# Minibinder mutations against archaeal SRP19

The target was the archaeal signal recognition particle 19 kDa protein (SRP19), an RNA-binding component of the machinery that directs new proteins to membranes. The binding site centered on its β-strands and took in neighboring loops and helices.

Target sequence: MRDHSKWVIWPEYLDARRSRKEGRRVPLNLAIPKPTIKEIIKSAKMLDLNPVYVEDKKYPKNWWASKGLVLVDKKASKEKILKMIAQKIRELRST

The starting design was a helical minibinder of 86 residues: DDPEYRAVLKMALSSKKDYREFKKAFKEVLKEAREKGLSNEEVFEKLKEKLPGASSQFLNTLKIVFDMLSLEEIEEVVKEVEKQFQ

In silico complex, binder last:
Amino acid sequence: MRDHSKWVIWPEYLDARRSRKEGRRVPLNLAIPKPTIKEIIKSAKMLDLNPVYVEDKKYPKNWWASKGLVLVDKKASKEKILKMIAQKIRELRST
Amino acid sequence: DDPEYRAVLKMALSSKKDYREFKKAFKEVLKEAREKGLSNEEVFEKLKEKLPGASSQFLNTLKIVFDMLSLEEIEEVVKEVEKQFQ
């Protein structure tokens, strides 16, 4: 029997530069402009969500960019997890 | 549910090298799985043995994929990725 133990976190879910139609899934007042994979991983680790990074290797390597998604534990609803990660990134950027 | 988890596998196979190594290994293990009625977990463990050069990150992603998708769904994604590389 399959176990769906992880939520898929795409960076665009948290991105203040995107509309909801363009993929944002958190309220604009919680969103962050250009969230990075590194920030999502760090935030998820601080929230004890055991993140797993999945790199997108389809494009030529760019030294300034990292693309992909992050898998996190289903410790709460996906919407709650997205808001928690977004808030944590905001806190990290404030320090 | 199903489309988002399919995307995880597509991303894991986004390099041609990873795709080719996975396809070859998966095809061999799947033949045995059908003959013996292996579970997804058993298939993944046998697959891991056929991917000795795979990174820990790649194998961790595949383990999660095998928890999320049926073997049939995984086959379908492999066919979709094949079209991308043609």
């Amino acid at each position: 029997m399959r176990d769906h133990s992880k939520w898929v976190i795409w960076p665009e879910y948290l991105d203040a530069r995107r509309s909801r139609k363009e993929g944002r899934r958190v309220p604009l007042n919680l969103a962050i402009p250009k969230p990075t994979i590194k920030e999502i991983i760090k935030s998820a680790k601080m929230l004890d969500l055991n993140p797993v990074y999945v790199e997108d290797k389809k494009y030529p390597k760019n030294w300034w960019a990292s693309k992909g998604l992050v898998l996190v534990d289903k410790k709460a609803s996906k919407e709650k997890i997205l808001k928690m990660i977004a808030q944590k990134i905001r806190e990290l950027r404030s320090t | 549910d199903d489309p988002e988890y399919r995307a995880v596998l597509k991303m894991a196979l986004s390099s041609k090298k990873d795709y080719r190594e996975f396809k070859k290994a998966f095809k061999e293990v799947l033949k045995e799985a059908r003959e013996k009625g292996l579970s997804n977990e058993e298939v993944f463990e046998k697959l891991k043995e056929k991917l000795p050069g795979a990174s820990s990150q790649f194998l961790n992603t595949l383990k999660i994929v095998f928890d999320m998708l049926s073997l049939e769904e995984i086959e379908e994604v492999v066919k979709e990725v094949e079209k991308q590389f043609q």

Binder helices 1 and 4 supplied most of the contacts. The target's strands offered them W10, V8, V52, V54, L69 and L71, while K57, K58 and K78 lay around the edges. All structures and all effects on binding were computed, not measured. Each variant was built on the baseline, the best design up to that point, and compared with it. Mutations always refer to the binder.

## S14->W/S70->Y

Predicted affinity decreased sharply with S14->W/S70->Y. In the baseline, binder S14 hydrogen-bonded to the backbone of target K57 and lay against K58, while binder S70 only grazed target R2. The variant gave no reliable model of the complex. Tryptophan may have been too bulky beside the target loop, though the tyrosine could also have contributed.

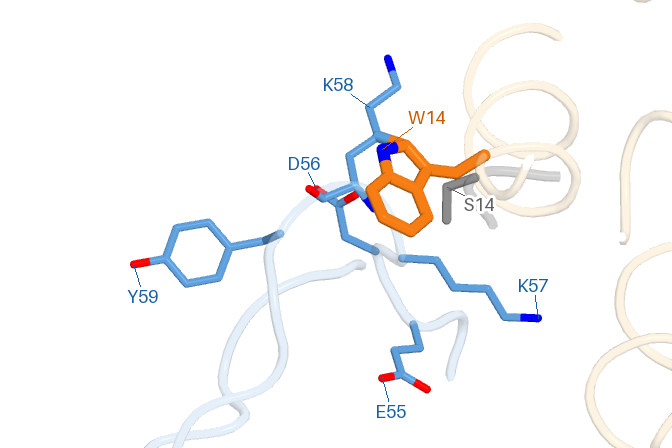
S14->W beside target D56, K57 and K58, with the old side chain in gray, the new one in orange and target residues in blue. In every panel, a dashed line is a polar contact in that particular model; a bond that most other predictions lack is treated as absent in the text.

## E4->Q/Q57->N

The calculation disfavored E4->Q/Q57->N. Binder Q4 still touched target V8 and hydrogen-bonded to Y13, but the salt bridge to target K78 became a hydrogen bond. Binder N57 kept the original bond to the target Y53 backbone. Losing the negative charge beside a lysine was the likelier cause.

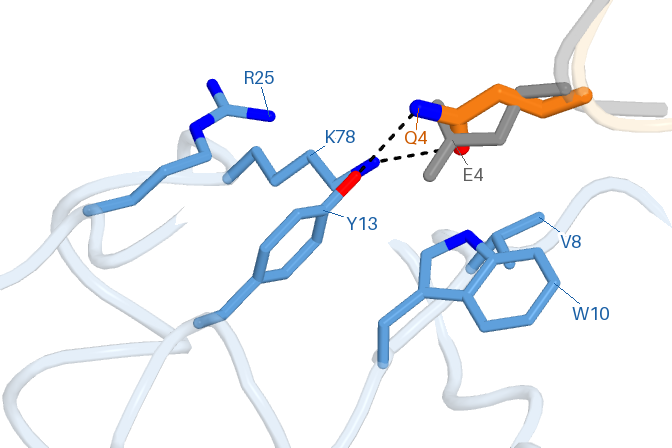
E4->Q with target V8, Y13, R25 and K78.

## D18->K/Q57->K

Predicted binding was much weaker with D18->K/Q57->K, and the binder could not be placed with confidence. Binder D18 had formed a salt bridge with target K57, and binder Q57 had bonded to the target Y53 backbone. A lysine at position 18 probably turned attraction into repulsion, although the effects of the two mutations could not be separated.

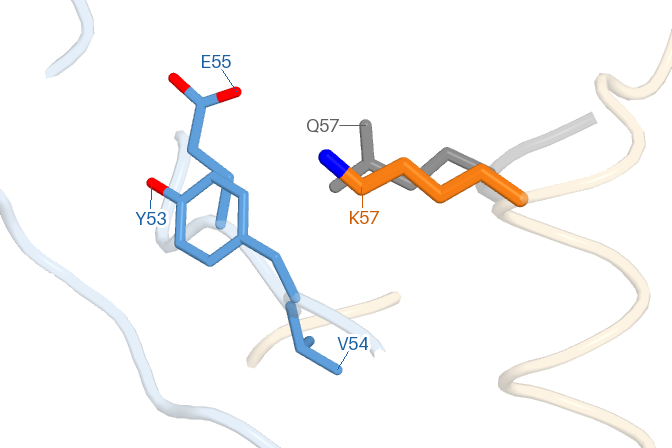
Q57->K near target Y53, V54 and E55.

## Q57->N/M68->N

Q57->N/M68->N left predicted affinity about the same. The shorter amide at binder position 57 still reached the target Y53 backbone. Binder position 68 lost its backbone hydrogen bonds to target R2 and H4, while binder N60 gained contact with target V52. Either those bonds mattered little or the changes offset each other. The starting design remained the baseline.

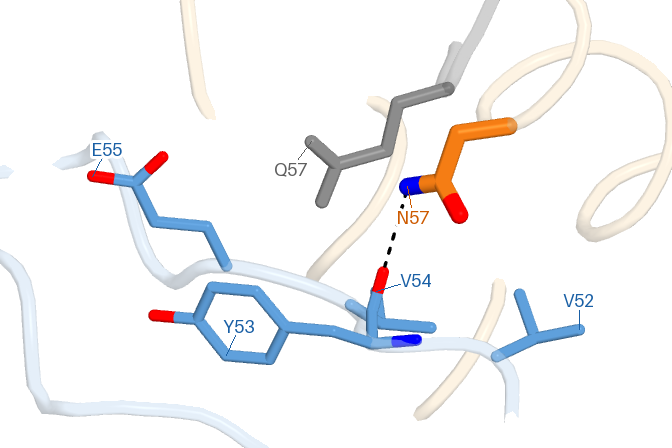
Q57->N alongside target V52 through E55.

## M11->P/M68->N

M11->P/M68->N was strongly disfavored by the calculation and yielded no dependable complex. Binder M11 had nestled among target W10, V54, E55, D56, G68 and L69. Because M68->N had just been tolerated in another pairing, proline was the main suspect. It lacks a backbone NH and could have distorted helix 1 as well as leaving the pocket underfilled.

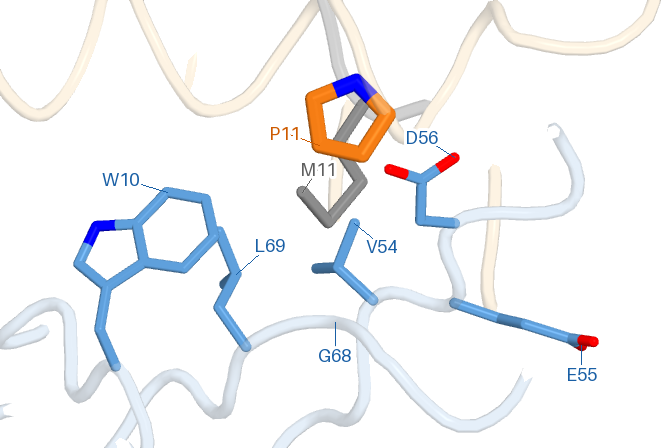
M11->P among target W10, V54, G68 and L69.

## N40->E/Q57->Y

With N40->E/Q57->Y, predicted affinity decreased. Binder position 40 lost a marginal contact with target R2. Binder Y57 kept the hydrogen bond to the target Y53 backbone and added one to E55. The contacts did not explain the decline, and an extra hydrogen bond proved no guarantee of a better prediction.

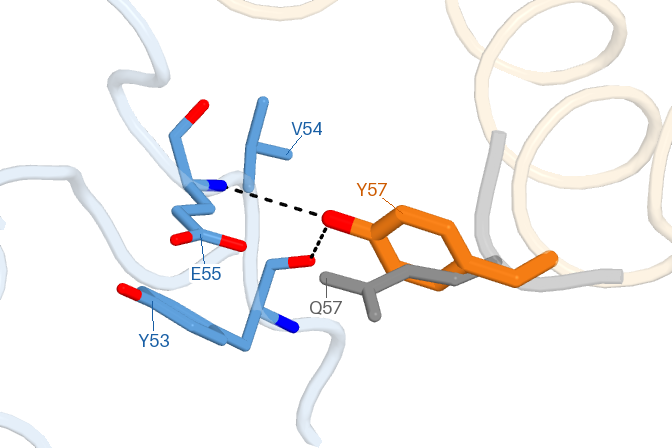
Q57->Y next to target Y53, V54 and E55.

## T61->I/D67->S

Predicted binding was stronger with T61->I/D67->S, which became the baseline. Binder I61 rested on target V54 as threonine had, but replaced a hydroxyl with hydrocarbon, a plausibly better match for valine. Binder S67 still touched target D3, without the earlier hydrogen bond between their backbones. Removing a negative charge near that aspartate was another possible contribution.

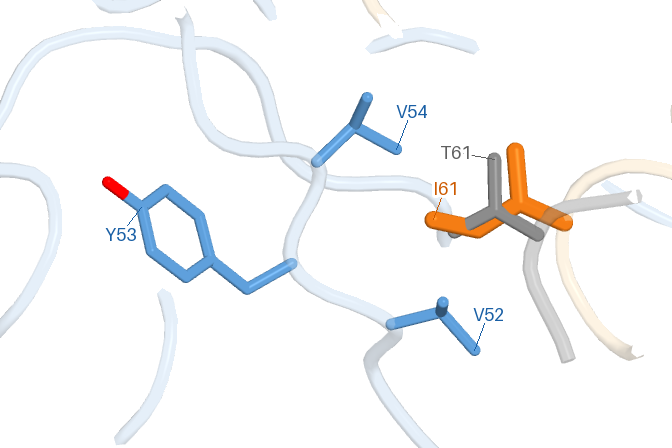
T61->I facing target V52, Y53 and V54.

## S15->D/I61->E

S15->D/I61->E caused a large decrease in predicted affinity. Binder D15 stayed against target K57 without forming a salt bridge, and binder E61 stayed against target V54. Binder Y5 also lost contact with target H4. A carboxylate pressed against valine gives up water without finding a partner, which probably cost more than the change at position 15.

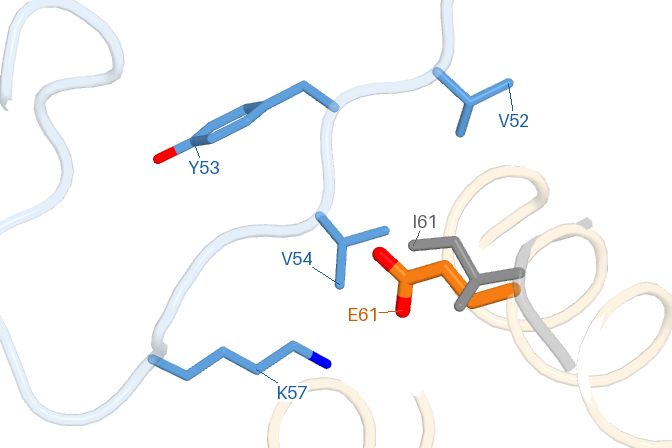
I61->E with target V52, V54 and K57.

## Q57->N/I64->V

The calculation favored Q57->N/I64->V, and both mutations were carried forward. Binder N57 preserved the bond to the target Y53 backbone. The smaller binder V64 kept target K6 and L71 as neighbors but no longer reached V52, and binder Y5 lost target H4. Shorter side chains may have let helix 4 sit more comfortably, but the contacts alone did not account for the gain.

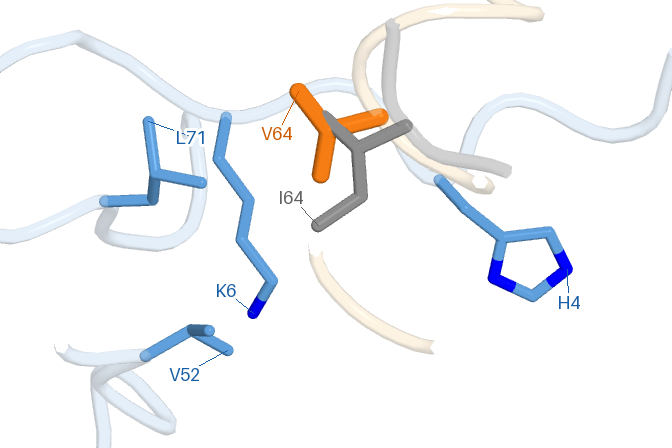
I64->V near target K6, V52 and L71.

## S56->D/K63->R

Predicted binding was essentially unchanged by S56->D/K63->R, so neither mutation was kept. Binder position 56 had no persistent target contact before or after. Binder R63 leaned on target H4 just as lysine had, consistent with an exchange of one long, positive side chain for another.

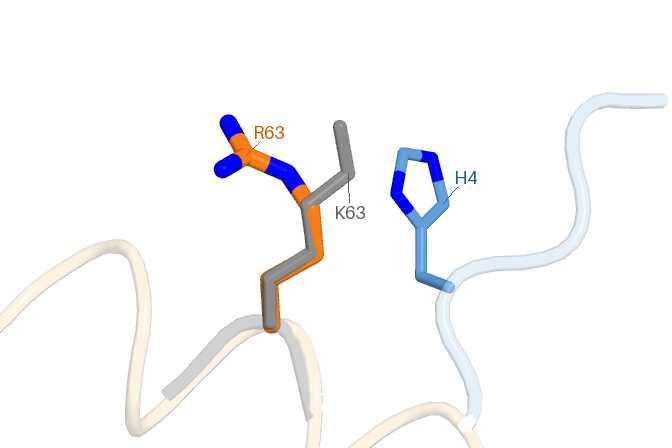
K63->R beside target H4.

## M11->L/I61->V

M11->L/I61->V made little difference to predicted affinity and was not adopted. Binder L11 occupied the methionine's pocket, keeping target W10, V54, D56, G68 and L69 but losing E55. Binder V61 touched target L71 as well as V54, and binder E4 gained a salt bridge to target R25. Both sites seemed to accept another aliphatic residue, though opposing effects could have canceled.

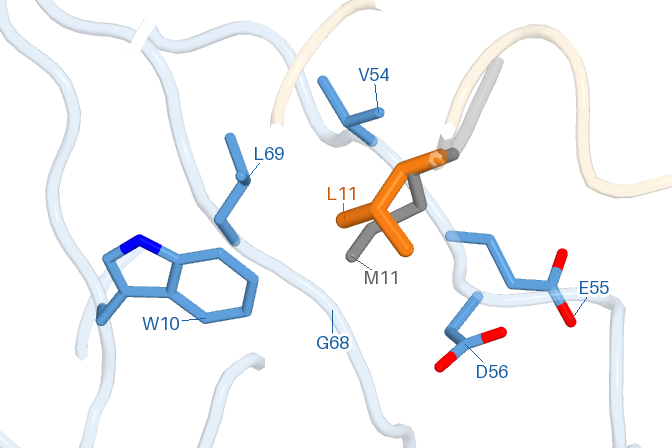
M11->L with target W10, V54, D56, G68 and L69.

## M11->W/Q84->D

Predicted affinity fell steeply with M11->W/Q84->D. Binder W11 retained the methionine's neighbors and extended to target K67, while binder position 84 exchanged a hydrogen bond with target K58 for a salt bridge. However, binder N57 lost its bond to the target Y53 backbone. The large indole may have overfilled the pocket and shifted the binder, despite the apparent gains in contact.

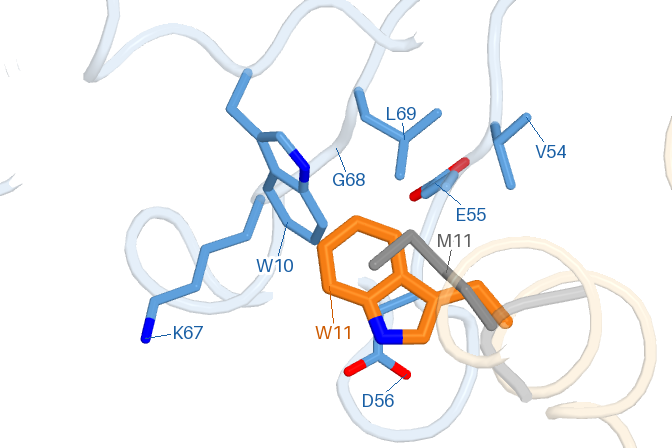
M11->W among target W10, V54, K67, G68 and L69.

## M11->L/N60->E

Predicted affinity increased with M11->L/N60->E, making it the new baseline. Binder L11 again filled the pocket by target W10 and L69 without touching E55, and the salt bridge between binder E4 and target R25 reappeared. Binder E60 lay on target V52, as asparagine had. The recurring salt bridge suggested that leucine subtly repositioned helix 1. Its earlier pairing with I61->V had been neutral, however, so leucine could not take sole credit.

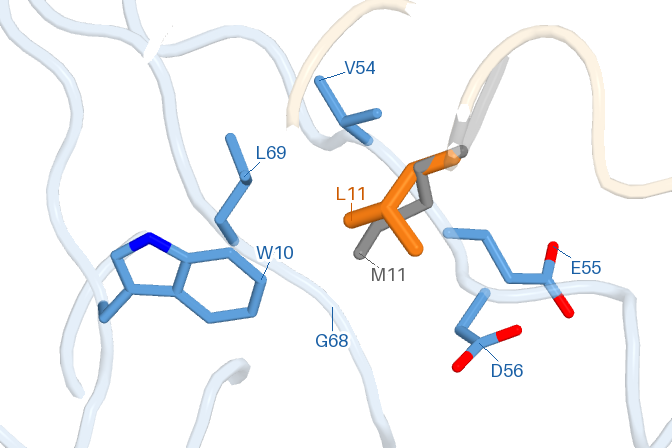
M11->L in the pocket formed by target W10, V54, G68 and L69.

## S14->V/E41->G

S14->V/E41->G weakened predicted binding. Binder V14 still touched target K57 and K58 but had no hydroxyl and lost the hydrogen bond to the K57 backbone. Binder G41 gave up contact with target M1, binder L11 lost target G68, and binder S15 lost target K57. The branched valine may have nudged the end of helix 1 away, while glycine may have loosened helix 3.

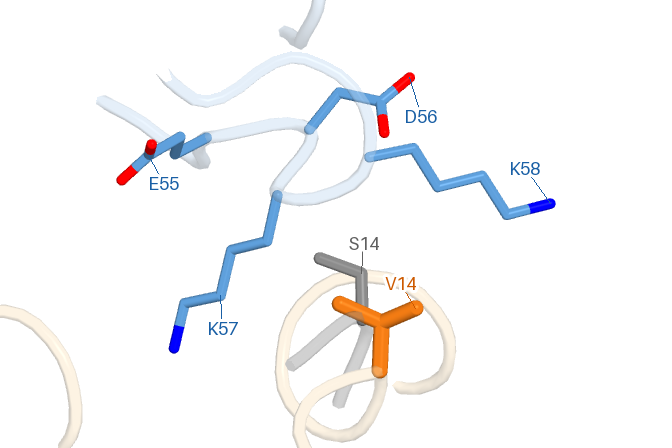
S14->V against target D56, K57 and K58.

## F44->E/E60->S

The calculation was about neutral on F44->E/E60->S, and the baseline stood. Binder position 44 made no lasting target contact in either form. Binder S60 still touched target V52, while binder E41 lost target M1. This suggested that position 60 did not strictly need glutamate's charge or length.

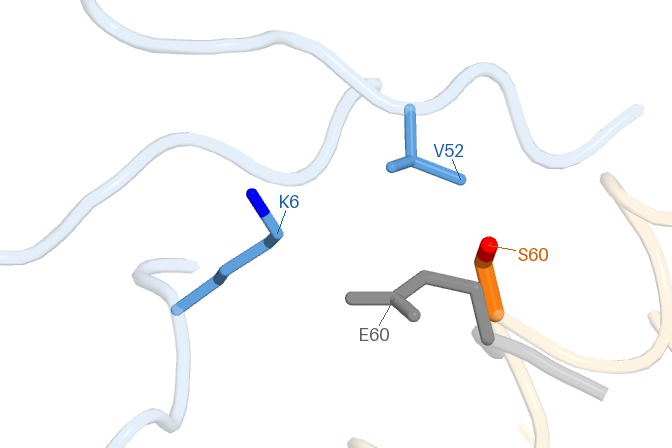
E60->S near target K6 and V52.

## E4->Q/S14->T

Predicted binding was far weaker with E4->Q/S14->T. Binder Q4 kept target V8 and hydrogen-bonded to K78, but the salt bridges to R25 and K78 and the bond to Y13 were gone. Binder T14 preserved the hydrogen bond to the target K57 backbone, although binder S15 lost K57, as it had in the valine variant. Charge loss probably drove much of the decline, and branching at position 14 may have added to it.

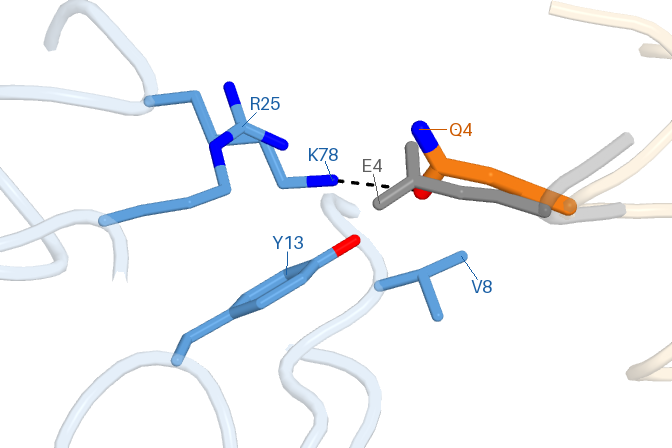
E4->Q with target V8, Y13, R25 and K78 around it.

## S67->D/M68->N

S67->D/M68->N preserved predicted affinity at about the baseline level and was not retained. Binder position 67 traded its contact with target M1 for glancing ones with H4 and S5. Binder position 68 only brushed target S5 and K74, before and after. Since aspartate could return without evident cost, the earlier gain from T61->I/D67->S more likely came from isoleucine.

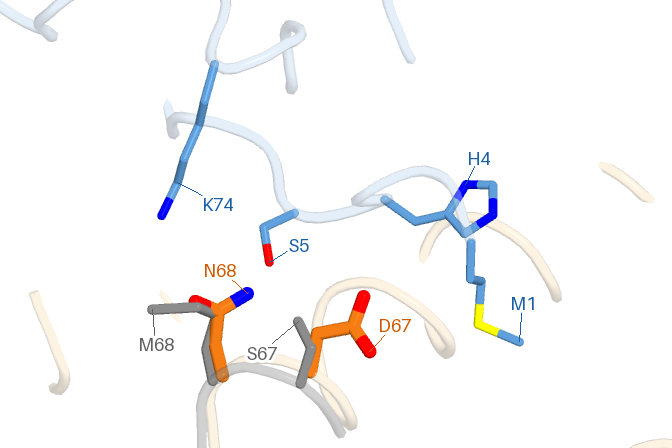
S67->D and M68->N near target M1, H4, S5 and K74.

## The final design

The best design was the M11->L/N60->E variant, which carried M11->L/Q57->N/N60->E/T61->I/I64->V/D67->S relative to the start. Its predicted binding was much stronger than that of the starting design, and its interface was modeled with confidence.

Final sequence: DDPEYRAVLKLALSSKKDYREFKKAFKEVLKEAREKGLSNEEVFEKLKEKLPGASSNFLEILKVVFSMLSLEEIEEVVKEVEKQFQ

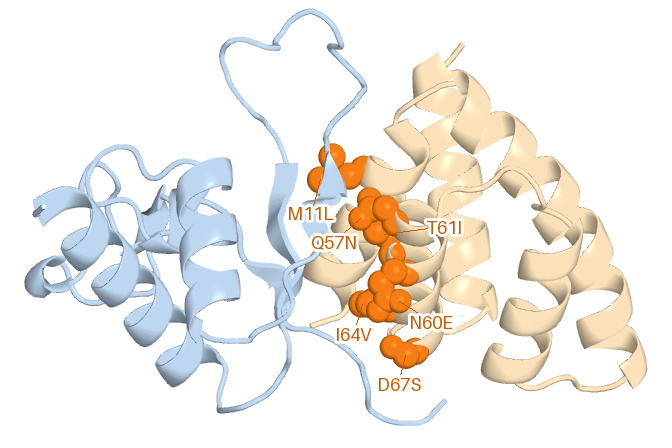
The final complex, with the target in pale blue, the binder in pale orange and side chains that differ from the start as orange spheres.

## What the target wants from a binder

The predictions favored medium-sized aliphatic side chains over the target's strands. At binder position 11, leucine or methionine suited the pocket by target W10 and L69. Isoleucine or valine at binder position 61 covered target V54, and valine at binder position 64 met target L71. Binder Y5 and V8, never mutated, completed this surface.

Around that core, the calculations favored binder E4 facing target Y13, R25 and K78, a small serine at binder position 14 bonding to the target K57 backbone, and binder D18 paired with the side chain of that lysine. An amide at binder position 57, asparagine in the best design, engaged the target Y53 backbone. Binder positions 56, 60, 63, 67 and 68 appeared more forgiving.

Mutations were always tested in pairs, so individual preferences remained inferences. On that evidence, the predictions argued against neutralizing binder position 4, placing proline or tryptophan at 11, enlarging 14, putting lysine at 18, using lysine or tyrosine at 57, or burying a charge at 61. They favored hydrocarbon sized to fit the center, with acidic groups meeting the target's basic rim.